# Fitting a minibinder to a Rhizobacter DUF2917 protein

A tryptophan on a β-strand is the landmark of this site on a DUF2917 domain-containing protein from an unclassified Rhizobacter. Nonpolar side chains accompany it on the strands, while nearby loops are rich in aspartate. Any effect on binding described here, like every structure, is computed rather than measured.

Target sequence, possibly one domain of the protein: MNTTDLHPAAISLRKGQIHRIRHGTGQRIEALNGCLWVTIDNDLRDVFVSPGEGFSIDRDADTLVSAMADSSFVVLEPL

Starting binder, 82 residues: MREKVIKEMKKIIEEKDLSKEEFTEVFYEKLKEKFDLSEDLLNFIASLVKNRFKVKEDYSKEQLINLFTNVYKLAERLKASQ

In silico complex, binder last:
Amino acid sequence: MNTTDLHPAAISLRKGQIHRIRHGTGQRIEALNGCLWVTIDNDLRDVFVSPGEGFSIDRDADTLVSAMADSSFVVLEPL
Amino acid sequence: MREKVIKEMKKIIEEKDLSKEEFTEVFYEKLKEKFDLSEDLLNFIASLVKNRFKVKEDYSKEQLINLFTNVYKLAERLKASQ
Repeated sequence: MNTTDLHPAAISLRKGQIHRIRHGTGQRIEALNGCLWVTIDNDLRDVFVSPGEGFSIDRDADTLVSAMADSSFVVLEPL
Repeated sequence: MREKVIKEMKKIIEEKDLSKEEFTEVFYEKLKEKFDLSEDLLNFIASLVKNRFKVKEDYSKEQLINLFTNVYKLAERLKASQ
């Protein structure tokens, strides 16, 4: 019974840093701090995700999570 | 006016094989021409584009057009909040 990490680790980005998610369909980005600008390749949507908000990835194109300020977030896997 | 600028950039991208550096330079000059953003904001937007190329090295022409479009929309939002 080795379930010591039941929570995904937070990812921290300094302002201007970017995290890439490949093949992210079904995953969910949830912001903890800061402000995230989330874009998906070949998608005209751009989404700002504030603390307490989330964005569910619905396409397999690359998703780029860009920090508009020093930020942290988690990427939740589908259940 | 957004449509006009995006159409101009789309034409450049489709007609030339821009390097990442050339794309960044053309993109920066178009935003500088179109927006009265502070130098700090323009430089931040440019750094976002450069950082995107660090994490995703391969872009098709369609993907570059989408990148320009998304960054142009970001610039509009930052101008409105300036």

The binder's third and fourth helices lie against target W37 and its surroundings. Each step mutates the parent, meaning the best design so far. Target residues are marked as such; all others belong to the binder.

## Step 1: K56→E

What does reversing the charge in the loop after helix 3 do?

Result: It is predicted to be harmful, so the parent stays. K56 forms salt bridges with target D41 and D62 and rests against target R20 despite their like charges. Glutamate gives up these contacts and puts a negative charge near target D62, which probably turns attraction into repulsion.

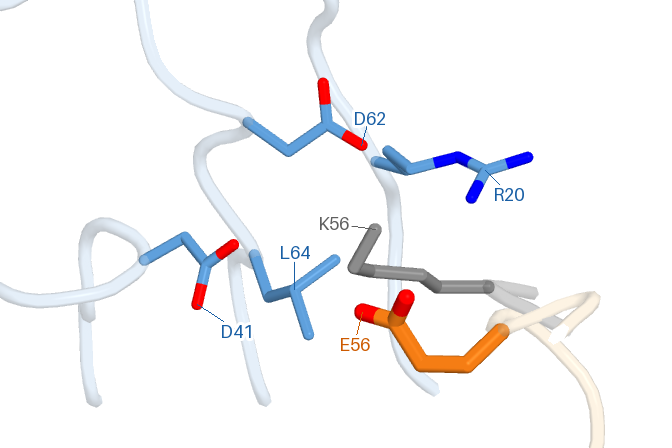
K56→E, with the old side chain in gray, the new one in orange and target R20, D41, D62 and L64 in blue. The close-ups each come from a single predicted structure, whose polar contacts are dashed; the text counts only contacts that most of the models share.

## Step 2: R52→H

How does histidine fare in place of this helix 3 arginine?

Result: The mutation is predicted to be helpful, and the variant becomes the parent. Arginine lies against target I18, W37 and L64 and hydrogen-bonds to target T39 and S66. Histidine keeps only target I18 and L64. Elsewhere, D58 gains a salt bridge with target R20, while V55 stops packing against that residue. A compact, mostly neutral ring may suit this nonpolar patch better than a long, charged side chain.

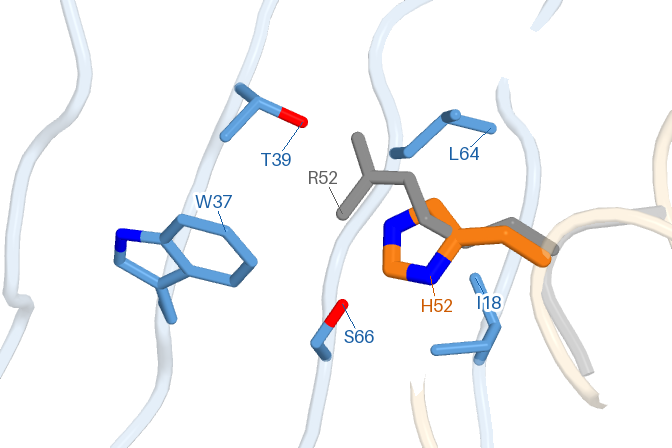
R52→H among target I18, W37, T39, L64 and S66.

## Step 3: Y28→K

Does trading tyrosine for lysine on helix 2 matter?

Result: The trade is predicted to be harmful and is dropped. Neither residue has a lasting contact with the target. The bridge from D58 to target R20 disappears, while F44 meets target G16 and V71 meets target W37. These indirect shifts offer no clear explanation.

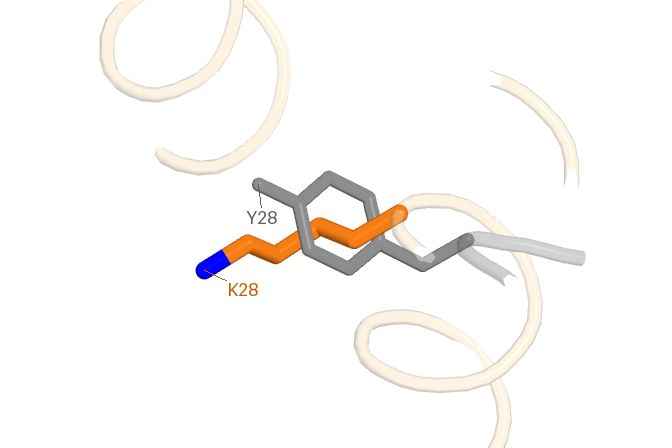
Y28→K, with no target residue near enough to draw.

## Step 4: R77→Y

What follows when this helix 4 arginine becomes aromatic?

Result: Tyrosine is predicted to be harmful, and R77 remains. Both side chains lean on target F48, but only arginine forms a salt bridge with target D46. Losing that charge pair is a likely cost, and the bridge from D58 to target R20 goes too.

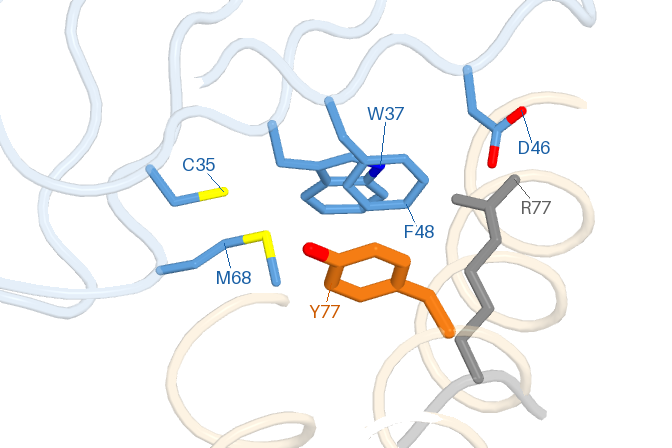
R77→Y beside target C35, W37, D46, F48 and M68.

## Step 5: K56→Q

How does a neutral amide compare with the loop lysine?

Result: Glutamine is predicted to be harmful, so the parent keeps K56. The new side chain only grazes target R20, and the salt bridges with target D41 and D62 are gone. Read with step 1, this suggests that the positive charge itself is useful, since simply avoiding a negative one is not enough.

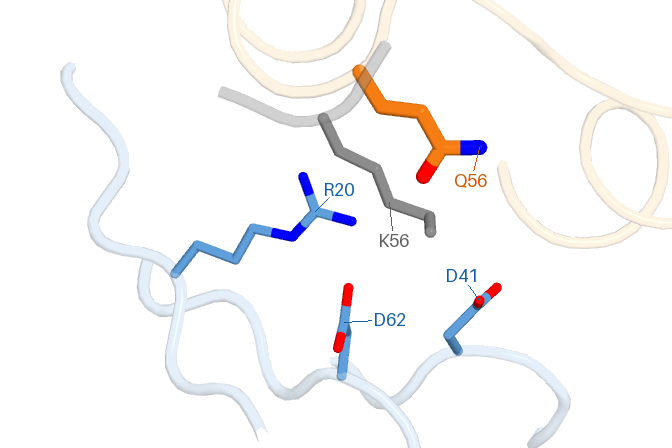
K56→Q near target R20, D41 and D62.

## Step 6: S81→A

What is the effect of removing a hydroxyl at the end of helix 4?

Result: It is predicted to be harmless, with no clear gain, and the parent is retained. Neither serine nor alanine steadily engages the target, which fits the neutral outcome. K56 loses its packing against target D41 at no evident cost.

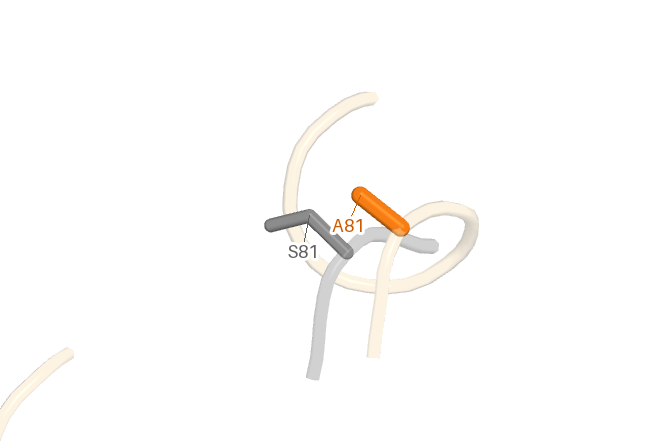
S81→A, too far from the target for any of its residues to appear.

## Step 7: F44→D + K73→H

What happens with aspartate on helix 3 and histidine on helix 4?

Result: The pair is predicted to be harmful and is set aside. F44 lies against target K15 and M68, whereas aspartate offers only a salt bridge to target K15. K73 hydrogen-bonds to the backbone of target L44 and pairs with target D46, whereas histidine merely brushes them. The new bridge apparently fails to offset the losses, but neither mutation can be blamed individually.

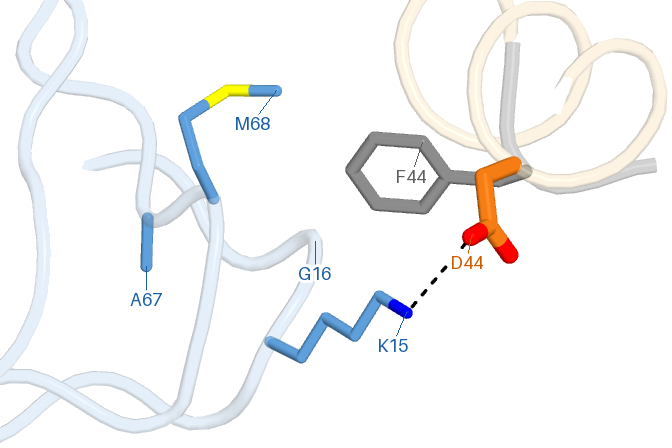
F44→D with target K15, G16, A67 and M68.

## Step 8: N70→A

What comes of trimming this helix 4 asparagine?

Result: Alanine is predicted to be harmful, so N70 stays. Asparagine touches target W37 and T39, while alanine reaches only the tryptophan. Other losses include the contact of L48 with target W37 and the hydrogen bond from N66 to the backbone of target D43. Asparagine may help seat the helix where the target's strands meet its acidic loop.

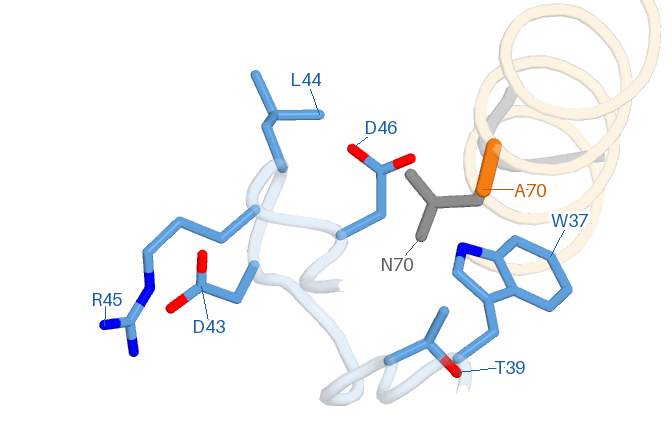
N70→A alongside target W37, T39, D43, L44, R45 and D46.

## Step 9: N51→S + K56→E

How does a shorter polar residue on helix 3 combine with an acidic one in the loop?

Result: Together they are predicted to be severely harmful, and neither is kept. In the parent, N51 hydrogen-bonds to the backbone of target G16 and touches target I18, while K56 pairs with target D41 and D62. The variant cannot be placed reliably, so its contacts are unknown. K56→E alone costs less in step 1, hinting that serine adds damage, although the parents differ.

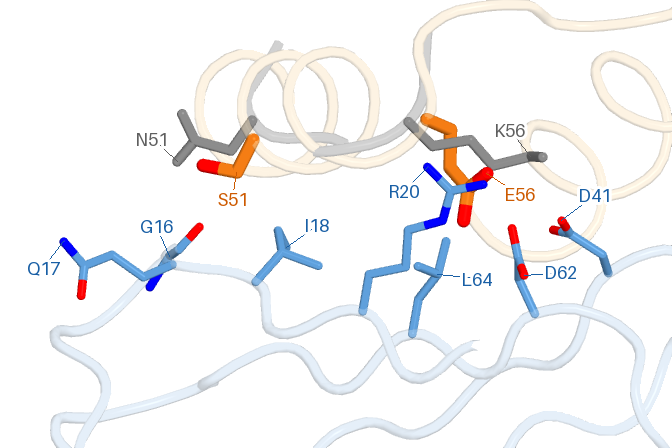
N51→S + K56→E laid onto the parent's pose, with target G16, Q17, I18, R20, D41, D62 and L64.

## Step 10: F44→T + R77→E

What do threonine on helix 3 and glutamate on helix 4 bring?

Result: This combination is predicted to be very harmful and is discarded. No dependable binding pose emerges. Threonine presumably covers less of target K15 and M68 than phenylalanine does, and glutamate would face target D46 with a like charge. Their separate shares are unresolved.

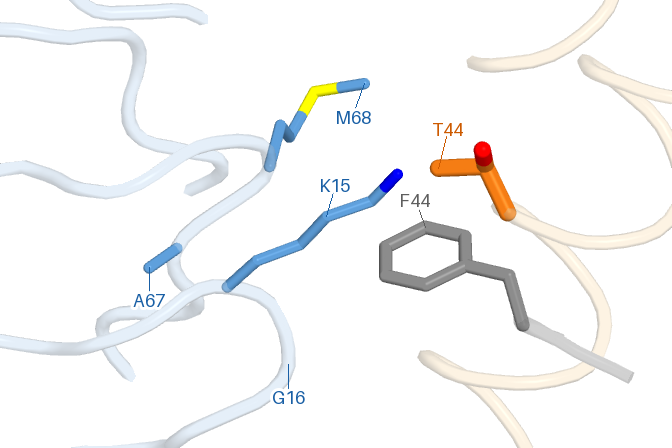
F44→T next to target K15, G16, A67 and M68.

## Step 11: V55→T

Does swapping a methyl for a hydroxyl on helix 3 make a difference?

Result: The swap is predicted to be harmful, leaving V55 in place. Threonine preserves the contact with target I18 and the backbone hydrogen bond to target R20, and adds packing against that arginine. However, salt bridges are lost between K56 and target D62 and between D58 and target R20. The cost may lie in those neighbors, or in placing a hydroxyl against nonpolar target I18.

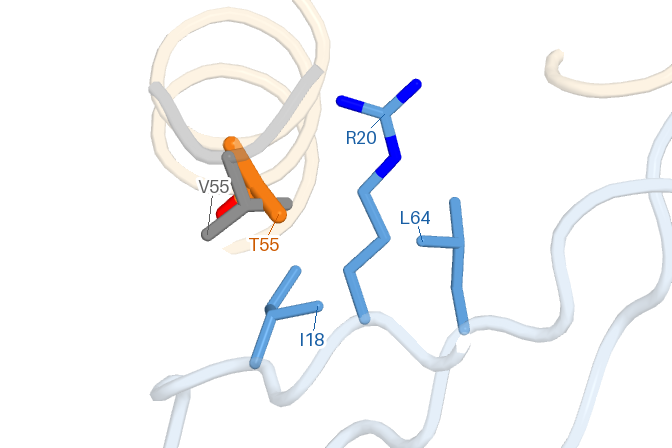
V55→T with target I18, R20 and L64.

## Step 12: E21→K + Y28→K

How does the design respond to two new lysines on helix 2?

Result: They are predicted to be harmful, and the parent is unchanged. Neither position holds a stable target contact before or after. As in step 3, V71 gains target W37 and D58 loses target R20, but the contacts leave the cause unclear.

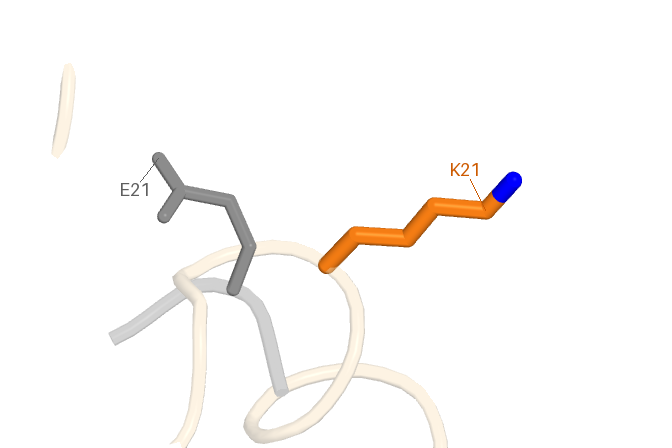
E21→K, with no target residue within drawing range.

## Step 13: F44→I + L74→I

What if these nonpolar residues on helices 3 and 4 both become isoleucine?

Result: The double mutation is predicted to be highly harmful and goes no further. In the parent, F44 covers target K15 and M68, and L74 nestles among target W37, F48 and M68. The variant's placement is too uncertain to read contacts from. Because both positions stay nonpolar, shape probably matters, though either mutation could be responsible.

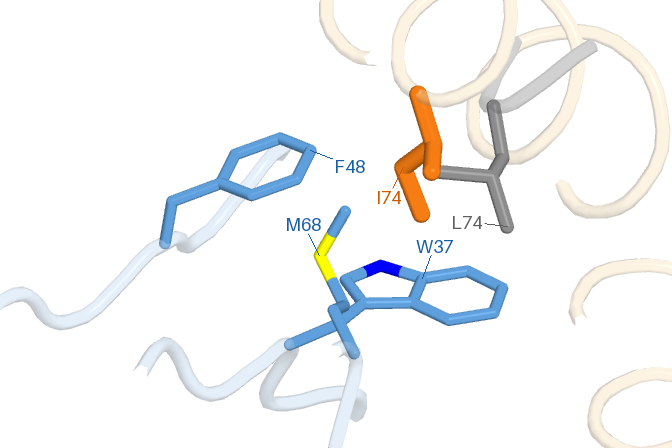
L74→I against target W37, F48 and M68.

## Step 14: N51→L

How does leucine perform in place of the similarly sized asparagine on helix 3?

Result: Leucine is predicted to be severely harmful, so N51 is retained. The modelled complex has no trustworthy arrangement. Leucine could in principle touch target I18, but its side chain cannot hydrogen-bond to the backbone of target G16. That bond may be an anchor, which also fits step 9, where serine may be too short to make it.

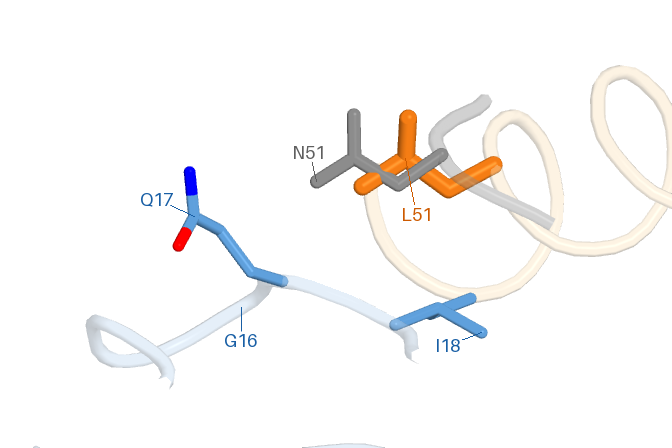
N51→L beside target G16, Q17 and I18.

## Step 15: Q63→M + L74→H

What results from putting methionine and histidine on helix 4?

Result: The pair is predicted to be very harmful and is not carried forward. In the parent, Q63 only skims target D41 and N42, whereas L74 sits against target W37, F48 and M68. A polar ring in that nonpolar patch is a plausible culprit, but the variant has no reliable pose and neither mutation is tested alone.

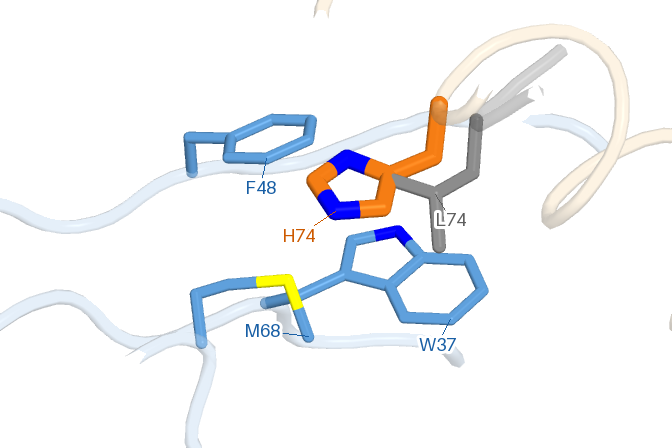
L74→H among target W37, F48 and M68.

## Step 16: Y28→K + K73→G

What happens when helix 2 gains a lysine and helix 4 trades one for glycine?

Result: The combination is predicted to be helpful, and both mutations enter the parent. K28 makes no persistent target contact. Glycine gives up the bonds of K73 to target L44 and D46, and only grazes target D46 and F48. R2 now pairs with target D46, and H52 gains packing against target W37 and a hydrogen bond to target T39, although K56 loses its bridge to target D62.

Since Y28→K alone is predicted to harm the same parent, K73→G makes the difference, at least alongside K28. Removing the side chain may let the binder settle differently and give R2 access to target D46.

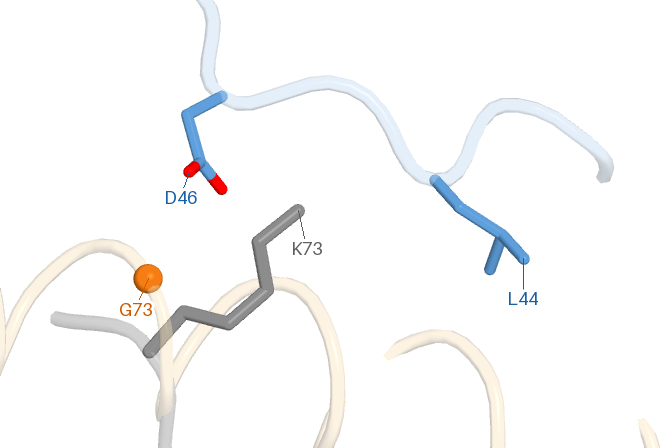
K73→G near target L44 and D46.

## Step 17: L74→T

How does a smaller, more polar residue do at this helix 4 position?

Result: Threonine is predicted to be highly harmful, and the parent stands. Like leucine, it touches target W37, F48 and M68, and it adds a hydrogen bond to the tryptophan. Meanwhile, N66 loses its bond to the backbone of target N42. The new hydrogen bond probably cannot repay the loss of nonpolar bulk.

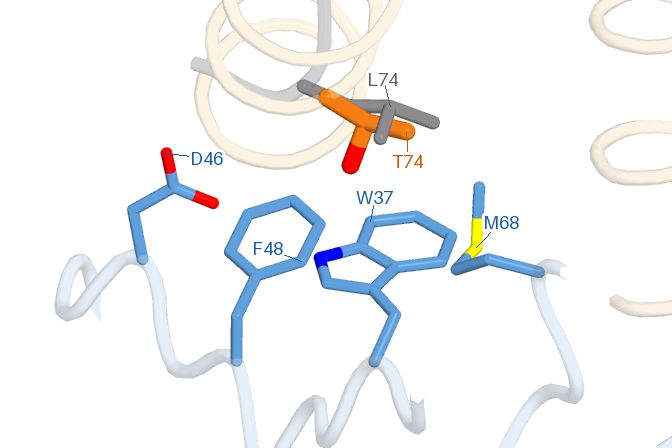
L74→T with target W37, D46, F48 and M68.

## Step 18: L74→F

What about a larger, aromatic residue at the same position?

Result: Phenylalanine is also predicted to be very harmful, so L74 stays. The ring still meets target W37, F48 and M68, while F44 gains packing against target G16 and K56 against target D41. The contacts alone do not explain the drop; a broad, flat ring may fit the space poorly.

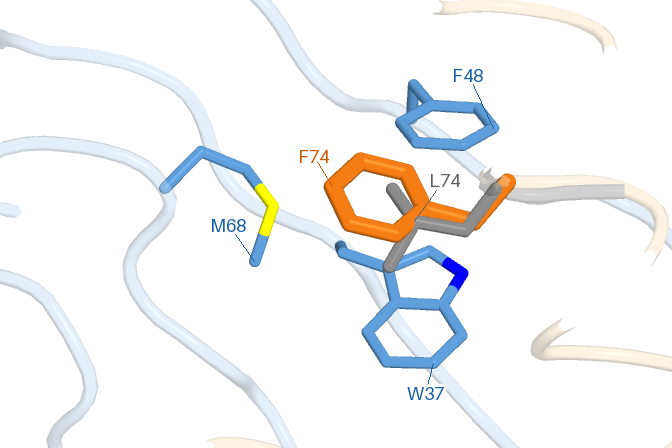
L74→F facing target W37, F48 and M68.

## The final design: Y28→K + R52→H + K73→G

The best design combines the mutations of steps 2 and 16. It is predicted to be far better than the start, and its interface is modelled with confidence.

Final sequence: MREKVIKEMKKIIEEKDLSKEEFTEVFKEKLKEKFDLSEDLLNFIASLVKNHFKVKEDYSKEQLINLFTNVYGLAERLKASQ

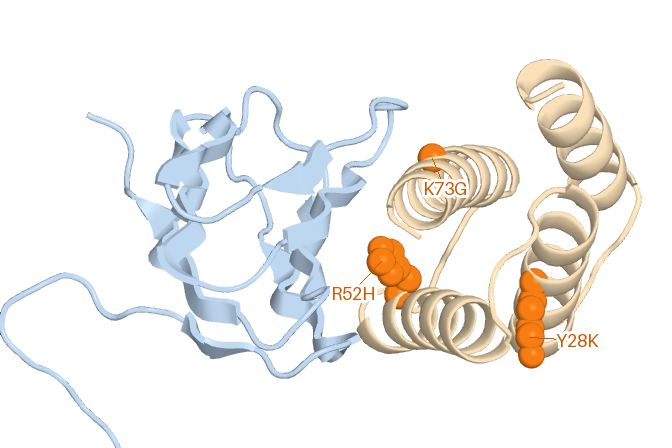
The whole final complex, with the target in pale blue, the binder in pale orange and the side chains that differ from the start as orange spheres.

## What this target wants

The predictions favor leucine at binder position 74, against target W37, F48 and M68, and asparagine at 51, bonded to the backbone of target G16. Every variant altering either fares far worse. They also favor histidine over arginine at 52 and valine over threonine at 55, both by target I18, along with asparagine at 70 by target T39 and a positive lysine at 56 for target D41.

Arginine is preferred at 77, although in the final model it only packs against target F48, with R2 supplying the salt bridge to target D46. Glycine at 73 is favored in the company of K28. Phenylalanine at 44, over target K15 and M68, seems worth keeping, though it is only ever changed alongside another residue.

The predictions argue against acidic side chains facing the target's aspartates, against removing the amide at 51, and against shrinking, enlarging or adding polarity to the leucine at 74, even for an extra hydrogen bond.